# Substitutions in a minibinder designed against a Vibrio pyocin immunity protein

The target was a pyocin immunity protein from Vibrio, or possibly one domain of it. Its site consisted of strands and their neighboring loops, mixing nonpolar patches with acidic side chains, and the starting design was a helical minibinder of 74 residues. All structures and effects on binding described here were computed, so they are plausible estimates and not measurements.

Target sequence: MDSSNVIIQIDKQKYDNFIKENLSNENYKIYEDSLNYRKISVSDDDLIFEFNRKSNLLFSVEINDLSGKIFIPSEPFNNVMNRSQVQSFFGDPINSLPPRKALGIQTGWIEQYSWSDEQNLSVLIYHTYESEVIDGLIFMPASKVSWGEER

Starting binder sequence: MKEEILEVKEDIKAFKEAYPGISLWFFFRRYSRRLRILGLARMAPPLRAVERAYEKTGSTDPEVIVRAALEALE

Folding the sequences together gives this model.
């Protein structure tokens, strides 16, 4: 699947139409464990699509397999970019969460960059801890990336 | 499951200590995703239960969130 074709559908495509147009010949799983989102998994979580339950609109596209099986947006990404190379292309991140160990898992950086000013989209880039290569991408509306603790 | 939910409570406390002022949305995004990818299946259901309670309560207090998660098991 070409993820570029589905990223442009964020905030535009409804759940039933998305399945019909993009997943009609795919094996997928539906996760119903969130109150706010309906999630569709393709290829054992290599791709995850989240839909807002209230609006039924595509909310996010998550890409977890960067081995080359899934076509990712080729500009600027390639499967071996590290954090320094990402920042050379995008500039400084809008915001960052530094590495931490949690639940026995050593996490790497999570950083937000602007993806599309026209669609008001951000990309969240997950890096591995040790080599800082990309290990995941989440495309979603910039206004919905919530860094601040609610009070 | 109750014991694992109590583990998540302690990790939320550790998250809040490590990242003051950072939304718990990132706690759940970072760890729910990592657990799925790294195959730590034991903790995935308790983490989802706590995340659901977070969504329902809108609370940032781990005691409130976890109490709601435990009540949902009944």
């Amino acid at each position: 699947m070409d993820s570029s074709n589905v990223i442009i559908q964020i905030d535009k495509q409804k759940y039933d139409n998305f399945i019909k147009e993009n997943l009609s010949n795919e094996n997928y799983k539906i996760y119903e464990d969130s109150l706010n989102y309906r999630k569709i998994s393709v290829s054992d979580d290599d791709l995850i699509f989240e839909f807002n339950r209230k609006s039924n609109l595509l909310f996010s596209v998550e890409i977890n397999d960067l081995s080359g099986k899934i076509f990712i947006p080729s500009e600027p990404f390639n499967n071996v970019m590290n954090r320094s190379q990402v920042q050379s292309f995008f500039g400084d991140p809008i915001n960052s969460l530094p590495p931490r160990k949690a639940l026995g898992i050593q996490t790497g950086w999570i950083e937000q960059y602007s993806w599309s000013d026209e669609q008001n989209l951000s990309v969240l880039i997950y890096h591995t801890y040790e080599s800082e290569v990309i290990d995941g991408l989440i495309f979603m509306p910039a206004s919905k990336v919530s860094w601040g603790e609610e009070r | 499951m109750k014991e694992e939910i109590l583990e998540v409570k302690e990790d939320i406390k550790a998250f809040k200590e490590a990242y003051p002022g950072i939304s718990l949305w990132f706690f759940f995004r970072r760890y729910s995703r990592r657990l799925r990818i790294l195959g730590l299946a034991r903790m995935a259901p308790p983490l989802r239960a706590v995340e659901r309670a977070y969504e329902k309560t809108g609370s940032t207090d781990p005691e409130v969130i976890v109490r709601a998660a435990l009540e949902a098991l009944e």

Each mutant was made from the best design so far and compared with it. All substitutions were in the binder.

1. The first mutant was R52L+E55F, in the binder's third helix. Arg52 had hydrogen-bonded to the backbone of target Asp33, Glu55 to target Ser34 and the Leu35 backbone, and both had touched Leu35. It was a poorer predicted binder and was set aside. No reliable placement emerged, perhaps because nonpolar side chains could not replace the hydrogen bonds to this loop.

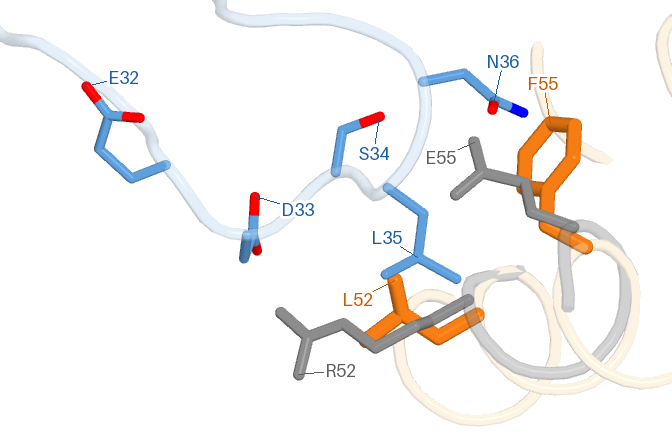
R52L+E55F beside target Asp33, Ser34 and Leu35, with old side chains gray, new ones orange and target residues blue. The close-ups each come from a single predicted structure, whose polar contacts are dashed; the text follows the consensus of the predictions, so the two can differ.

2. In R30P+R48P, Arg30 of the second helix had lain against target Leu97, Thr107 and Ile110 while hydrogen-bonding to nearby backbone. Arg48 of the third had formed a salt bridge with target Asp33. The result was a far poorer predicted binder, with no dependable docking. Proline lacks both arginine's reach and the amide hydrogen a helix needs, so the substitutions may have damaged fold as well as interface.

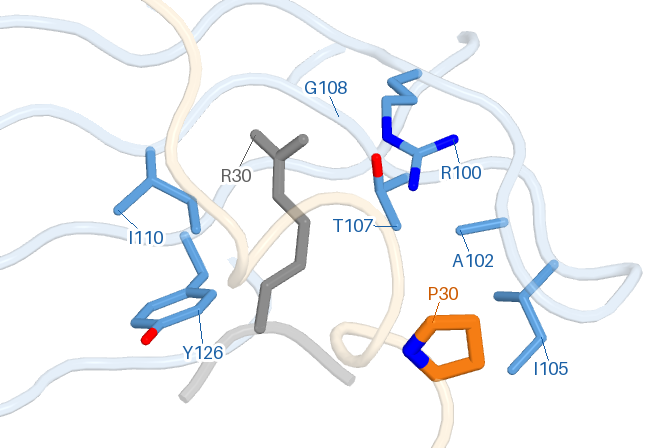
R30P near target Thr107, Gly108 and Ile110.

3. F15G+K56E changed Phe15 of the first helix, which had grazed target Leu97 and Arg100, and Lys56 of the third, which had rested against target Leu35. This far better predicted binder became the best design so far. Glu56 still touched Leu35, but the binder shifted, bringing its Ser23 and Trp25 into new contacts with target Ser146 and Gly148. The improvement may have come from that resettling, since the substituted residues' own contacts explained little.

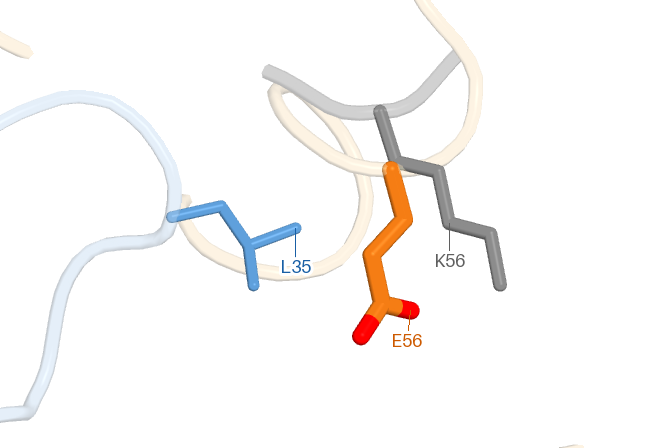
K56E beside target Leu35.

4. Next came D11E+F26W+R48A. Asp11 of the first helix had paired with target Arg100 and touched Leu103, Phe26 of the second had lain against target Leu97 and Trp147, and Arg48 now only brushed Asp33. The mutant was an essentially equivalent predicted binder and was not kept. Trp26 additionally reached target Ile110, Leu124 and Val145, and Glu11 bonded to the Leu103 backbone. However, binder Tyr19 and Ser23 lost contacts, so gains and losses may have cancelled.

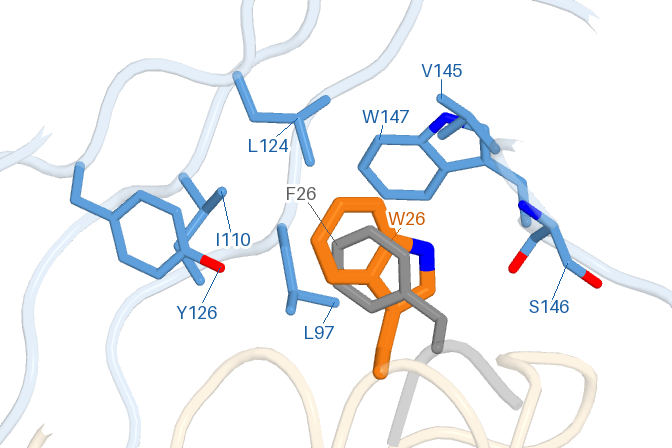
F26W among target Leu97, Ile110, Leu124, Val145 and Trp147.

5. Y19H+Y31Q replaced two tyrosines. Tyr19, in the loop after the first helix, had covered target Leu97, Pro98 and Arg100 and bonded to the Pro98 backbone. Tyr31, in the second helix, had bonded to Arg100 and touched target Ala102, Thr107 and Ile110. The pair gave a poorer predicted binder and was dropped. His19 kept the same neighbors without the hydrogen bond, and Gln31 only skimmed Arg100. The binder also shifted, losing the backbone pairing of its Ser23 with target Trp147, which plausibly contributed.

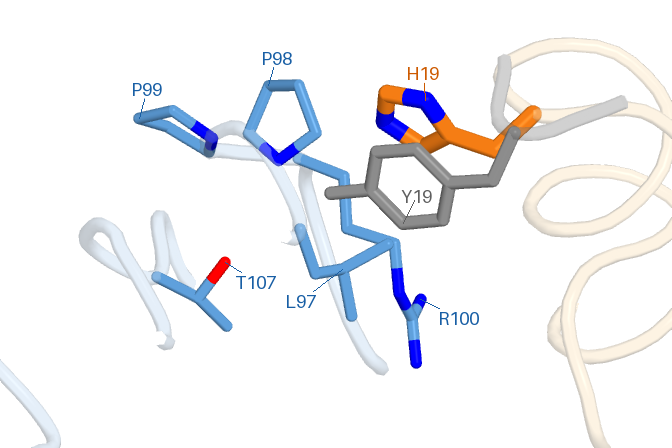
Y19H beside target Leu97, Pro98 and Arg100.

6. G21N+S23V altered the same binder loop. Gly21 and Ser23 had paired, backbone to backbone, with target Glu149 and Trp147 respectively, and Ser23 had also bonded to the Ser146 backbone. A far poorer predicted binder resulted, and its position on the target was uncertain. Such close pairing may have depended on glycine's flexibility, serine's small polar side chain, or both.

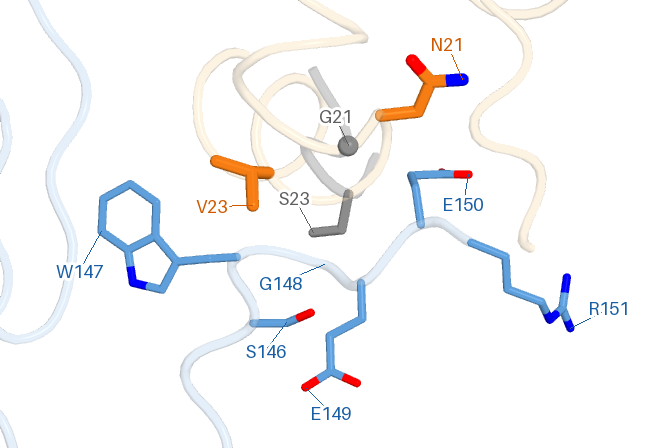
G21N+S23V along target Ser146, Trp147, Gly148 and Glu149.

7. G21S+S23Y revisited those partners of target Glu149 and Trp147, with a smaller substitution at the glycine and a larger one at the serine. It too was a far poorer predicted binder that found no convincing position. Both mutants suggested that the loop had little room for added bulk, although neither separated the two positions.

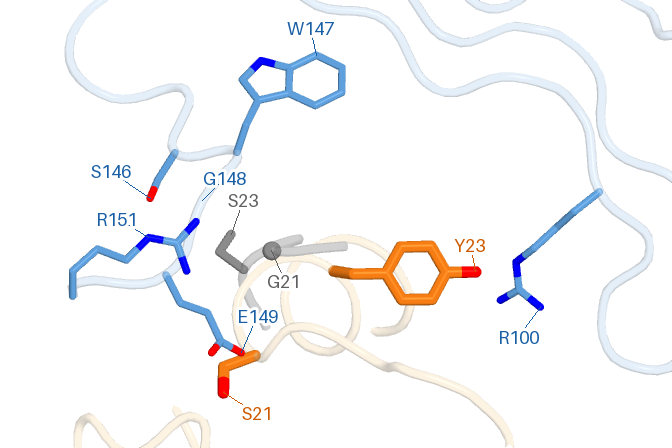
G21S+S23Y near target Ser146, Trp147 and Glu149.

8. Y19D+W25K exchanged aromatic rings for charges. Tyr19 had covered target Leu97 and Pro98, while Trp25, in the second helix, had nestled against target Met140, Val145 and Ser146. This was a far poorer predicted binder, and no trustworthy complex was obtained. Charged groups are costly to remove from water and were probably poor substitutes on these largely nonpolar patches.

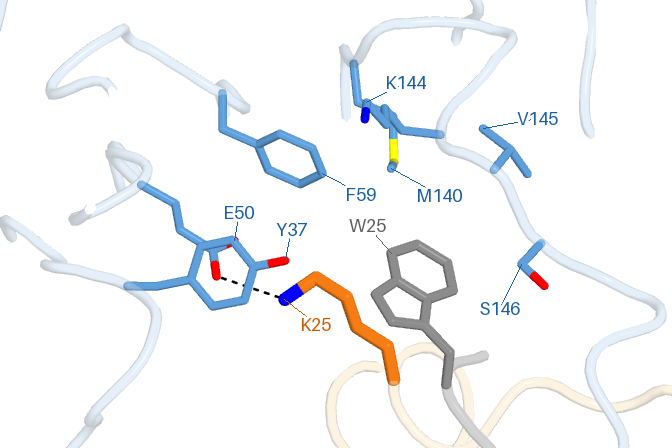
W25K near target Phe59, Met140, Val145 and Ser146.

9. Y19W+R48H enlarged the ring lying over target Leu97, Pro98 and Arg100, and replaced the arginine at the fringe of target Asp33. The mutant proved a far poorer predicted binder. It docked differently, with His48 against Asp33 and Leu35, and Trp19 touching only Arg100. The larger ring may not have fitted tyrosine's place, though His48 could also have favored the new arrangement.

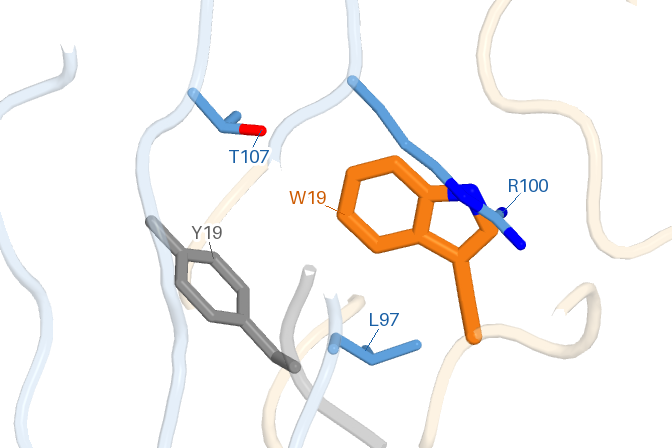
Y19W with target Leu97, Arg100 and Thr107.

10. Y31Q+R34A shrank two side chains of the second helix. Tyr31 had contacted target Arg100, Ala102, Thr107 and Ile110, and Arg34 had touched target Tyr126 and formed a salt bridge with Asp135. The mutant was a better predicted binder and took over as the best design so far. Gln31 made only light contacts, Ala34 sat against target Ile105, and binder Arg30 regained Leu97 and bonded to the Pro98 backbone. Less bulk may have let the helix settle. Y31Q had also appeared in the poorer fifth mutant, so its effect could not be separated from its companion's.

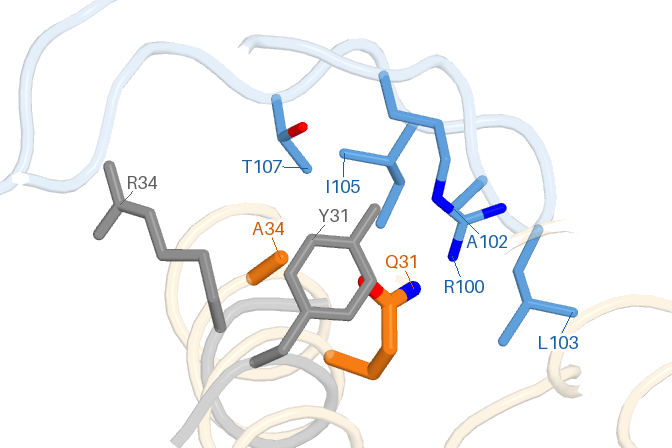
Y31Q+R34A beside target Arg100, Ala102, Leu103 and Ile105.

11. M43D+L47Y changed two third-helix residues that had only glanced against target Leu103. It was a far poorer predicted binder. Neither new side chain kept a lasting contact with the target, and binder Asp11 lost hold of Arg100, Ala102 and Leu103. The slight original contacts hardly explained so large an effect; the substitutions may have disturbed the binder's own packing.

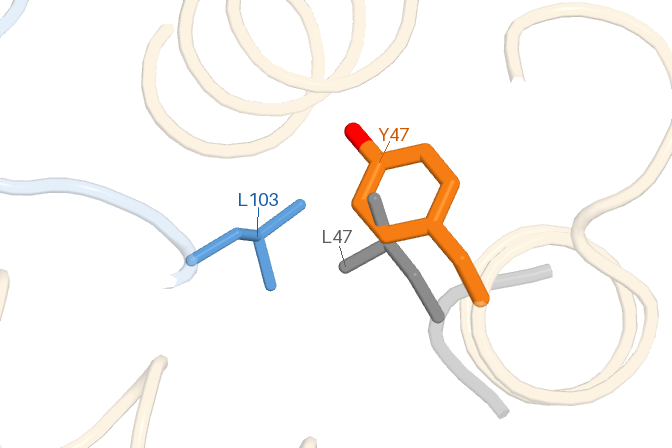
L47Y near target Leu103.

12. In W25I+F26Y, Trp25 had by then been bonded to target Tyr37 and in contact with Phe59, Met140, Val145 and Ser146, while Phe26 had leaned on target Trp147. The outcome was a far poorer predicted binder whose placement was unresolved. Isoleucine, like lysine earlier, lacked tryptophan's broad ring, and the hydroxyl of Tyr26 may have been unwelcome among nonpolar neighbors.

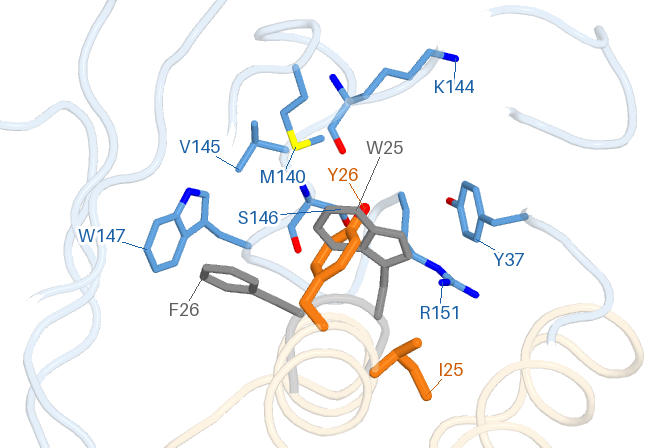
W25I+F26Y near target Tyr37, Met140, Val145 and Trp147.

13. F26L+Q31D+A34R ran along the second helix, where Phe26 had touched target Trp147, Gln31 had skimmed the target's Arg100, Ala102, Leu103 and Thr107, and Ala34 had met target Ile105. This mutant was also a far poorer predicted binder, without a credible docked structure. The lost ring or the new negative charge seemed likelier causes than Arg34, which earlier designs had tolerated.

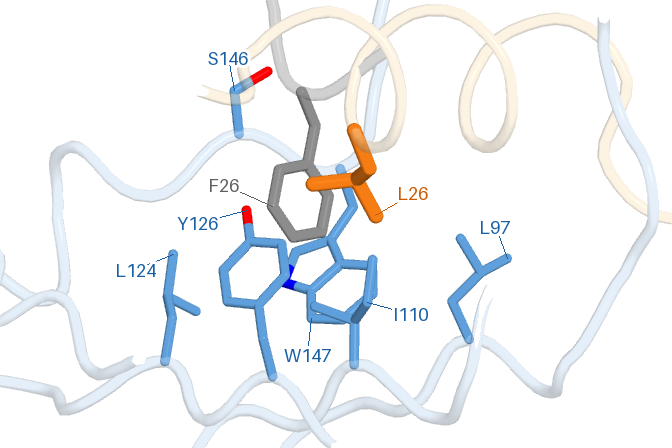
F26L among target Leu97, Ile110, Leu124 and Trp147.

14. Y19K+I37H replaced Tyr19, now bonded to target Asn95 and touching Leu97, Pro98 and Trp147, and Ile37 of the second helix, which had abutted target Asn64. It made a poorer predicted binder. Lys19 bonded to the target's Ser96 backbone and His37 to Asn64, but Lys19 touched neither Pro98 nor Trp147. The new bonds apparently did not repay the loss of tyrosine's fit, consistent with the other mutants at this position.

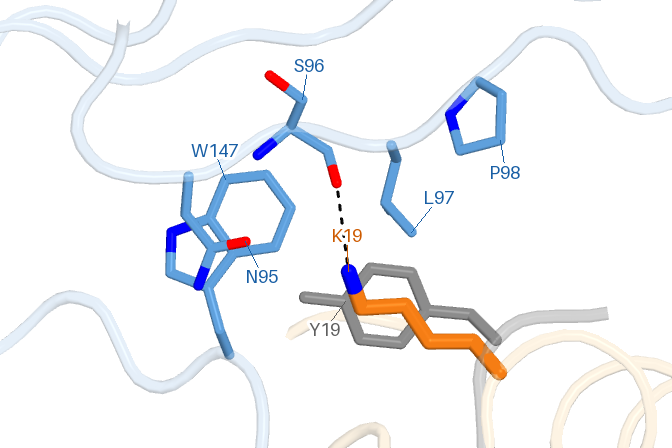
Y19K near target Asn95, Ser96, Leu97 and Pro98.

15. R33F+L38I changed two more residues of the second helix. Arg33 had formed salt bridges with target Glu62 and Asp135, bonded to Asn64 and lain against Tyr126, while Leu38 had touched target Ile105. The mutant was a far poorer predicted binder and could not be placed with confidence. Leaving those acidic groups without their positive partner was the likeliest cause, though the branching of Ile38 may have contributed.

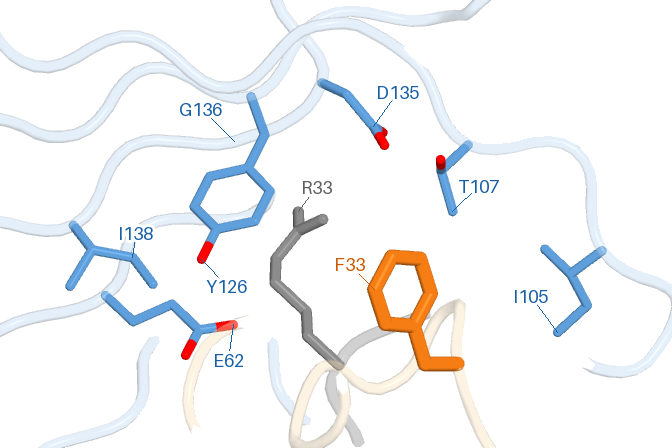
R33F near target Glu62, Tyr126 and Asp135.

16. In D11E+G15F+R48A, Asp11 had paired with target Arg100 and touched Ala102 and Leu103, Gly15 had been marginally near Arg100, and Arg48 had regained its salt bridge with target Asp33. This better predicted binder was carried forward. Both salt bridges disappeared, but Glu11 bonded to the Leu103 backbone, and binder Glu7, Ala14 and Tyr19 gained contacts with target Leu103, Arg100 and Pro98 respectively. The first helix may have fitted this target loop more closely. D11E and R48A had brought no net change alongside F26W, so context mattered, and the return of Phe15 showed that glycine there was dispensable.

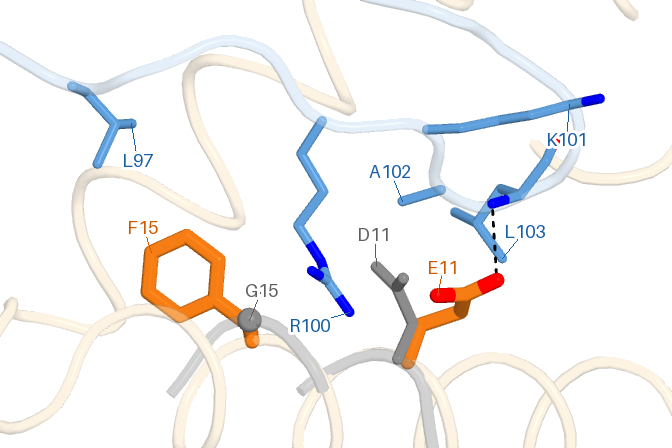
D11E+G15F beside target Leu97, Arg100, Ala102 and Leu103.

That last mutant was the best design overall. It differed from the start by D11E+Y31Q+R34A+R48A+K56E and was a far better predicted binder, with a confidently modelled interface.

Final binder sequence: MKEEILEVKEEIKAFKEAYPGISLWFFFRRQSRALRILGLARMAPPLAAVERAYEETGSTDPEVIVRAALEALE

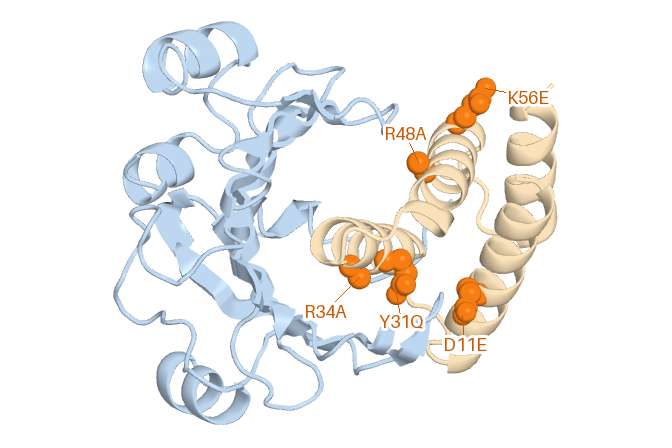
The final complex, with the target pale blue, the binder pale orange and side chains that differ from the start as orange spheres.

The predictions favored an interface carried by the binder's second helix and the loop before it, although no substitution was tested alone. In that loop, they favored Tyr19 over target Leu97 and Pro98, and small Gly21 and Ser23 pairing with the backbone of target Glu149 and Trp147. In the helix, they favored aromatic Trp25 and Phe26 against target Met140, Val145, Leu97 and Trp147, long Arg30 beside target Thr107 and Ile110, and positive Arg33 between target Glu62 and Asp135. Binder Arg29 and Arg36 met further acidic groups but were never varied.

Around the target loop from Arg100 to Ile105, the better predicted binders came to carry Glu11, Gln31 and a small Ala34, while polar Arg52 and Glu55 suited the target loop from Asp33 to Leu35. The salt bridges from binder positions 11, 34 and 48 appeared expendable. The predictions argued against helical prolines, added bulk at binder positions 21 and 23, charges in place of the central aromatic rings, and replacing nonpolar Met43 and Leu47 together with more polar residues.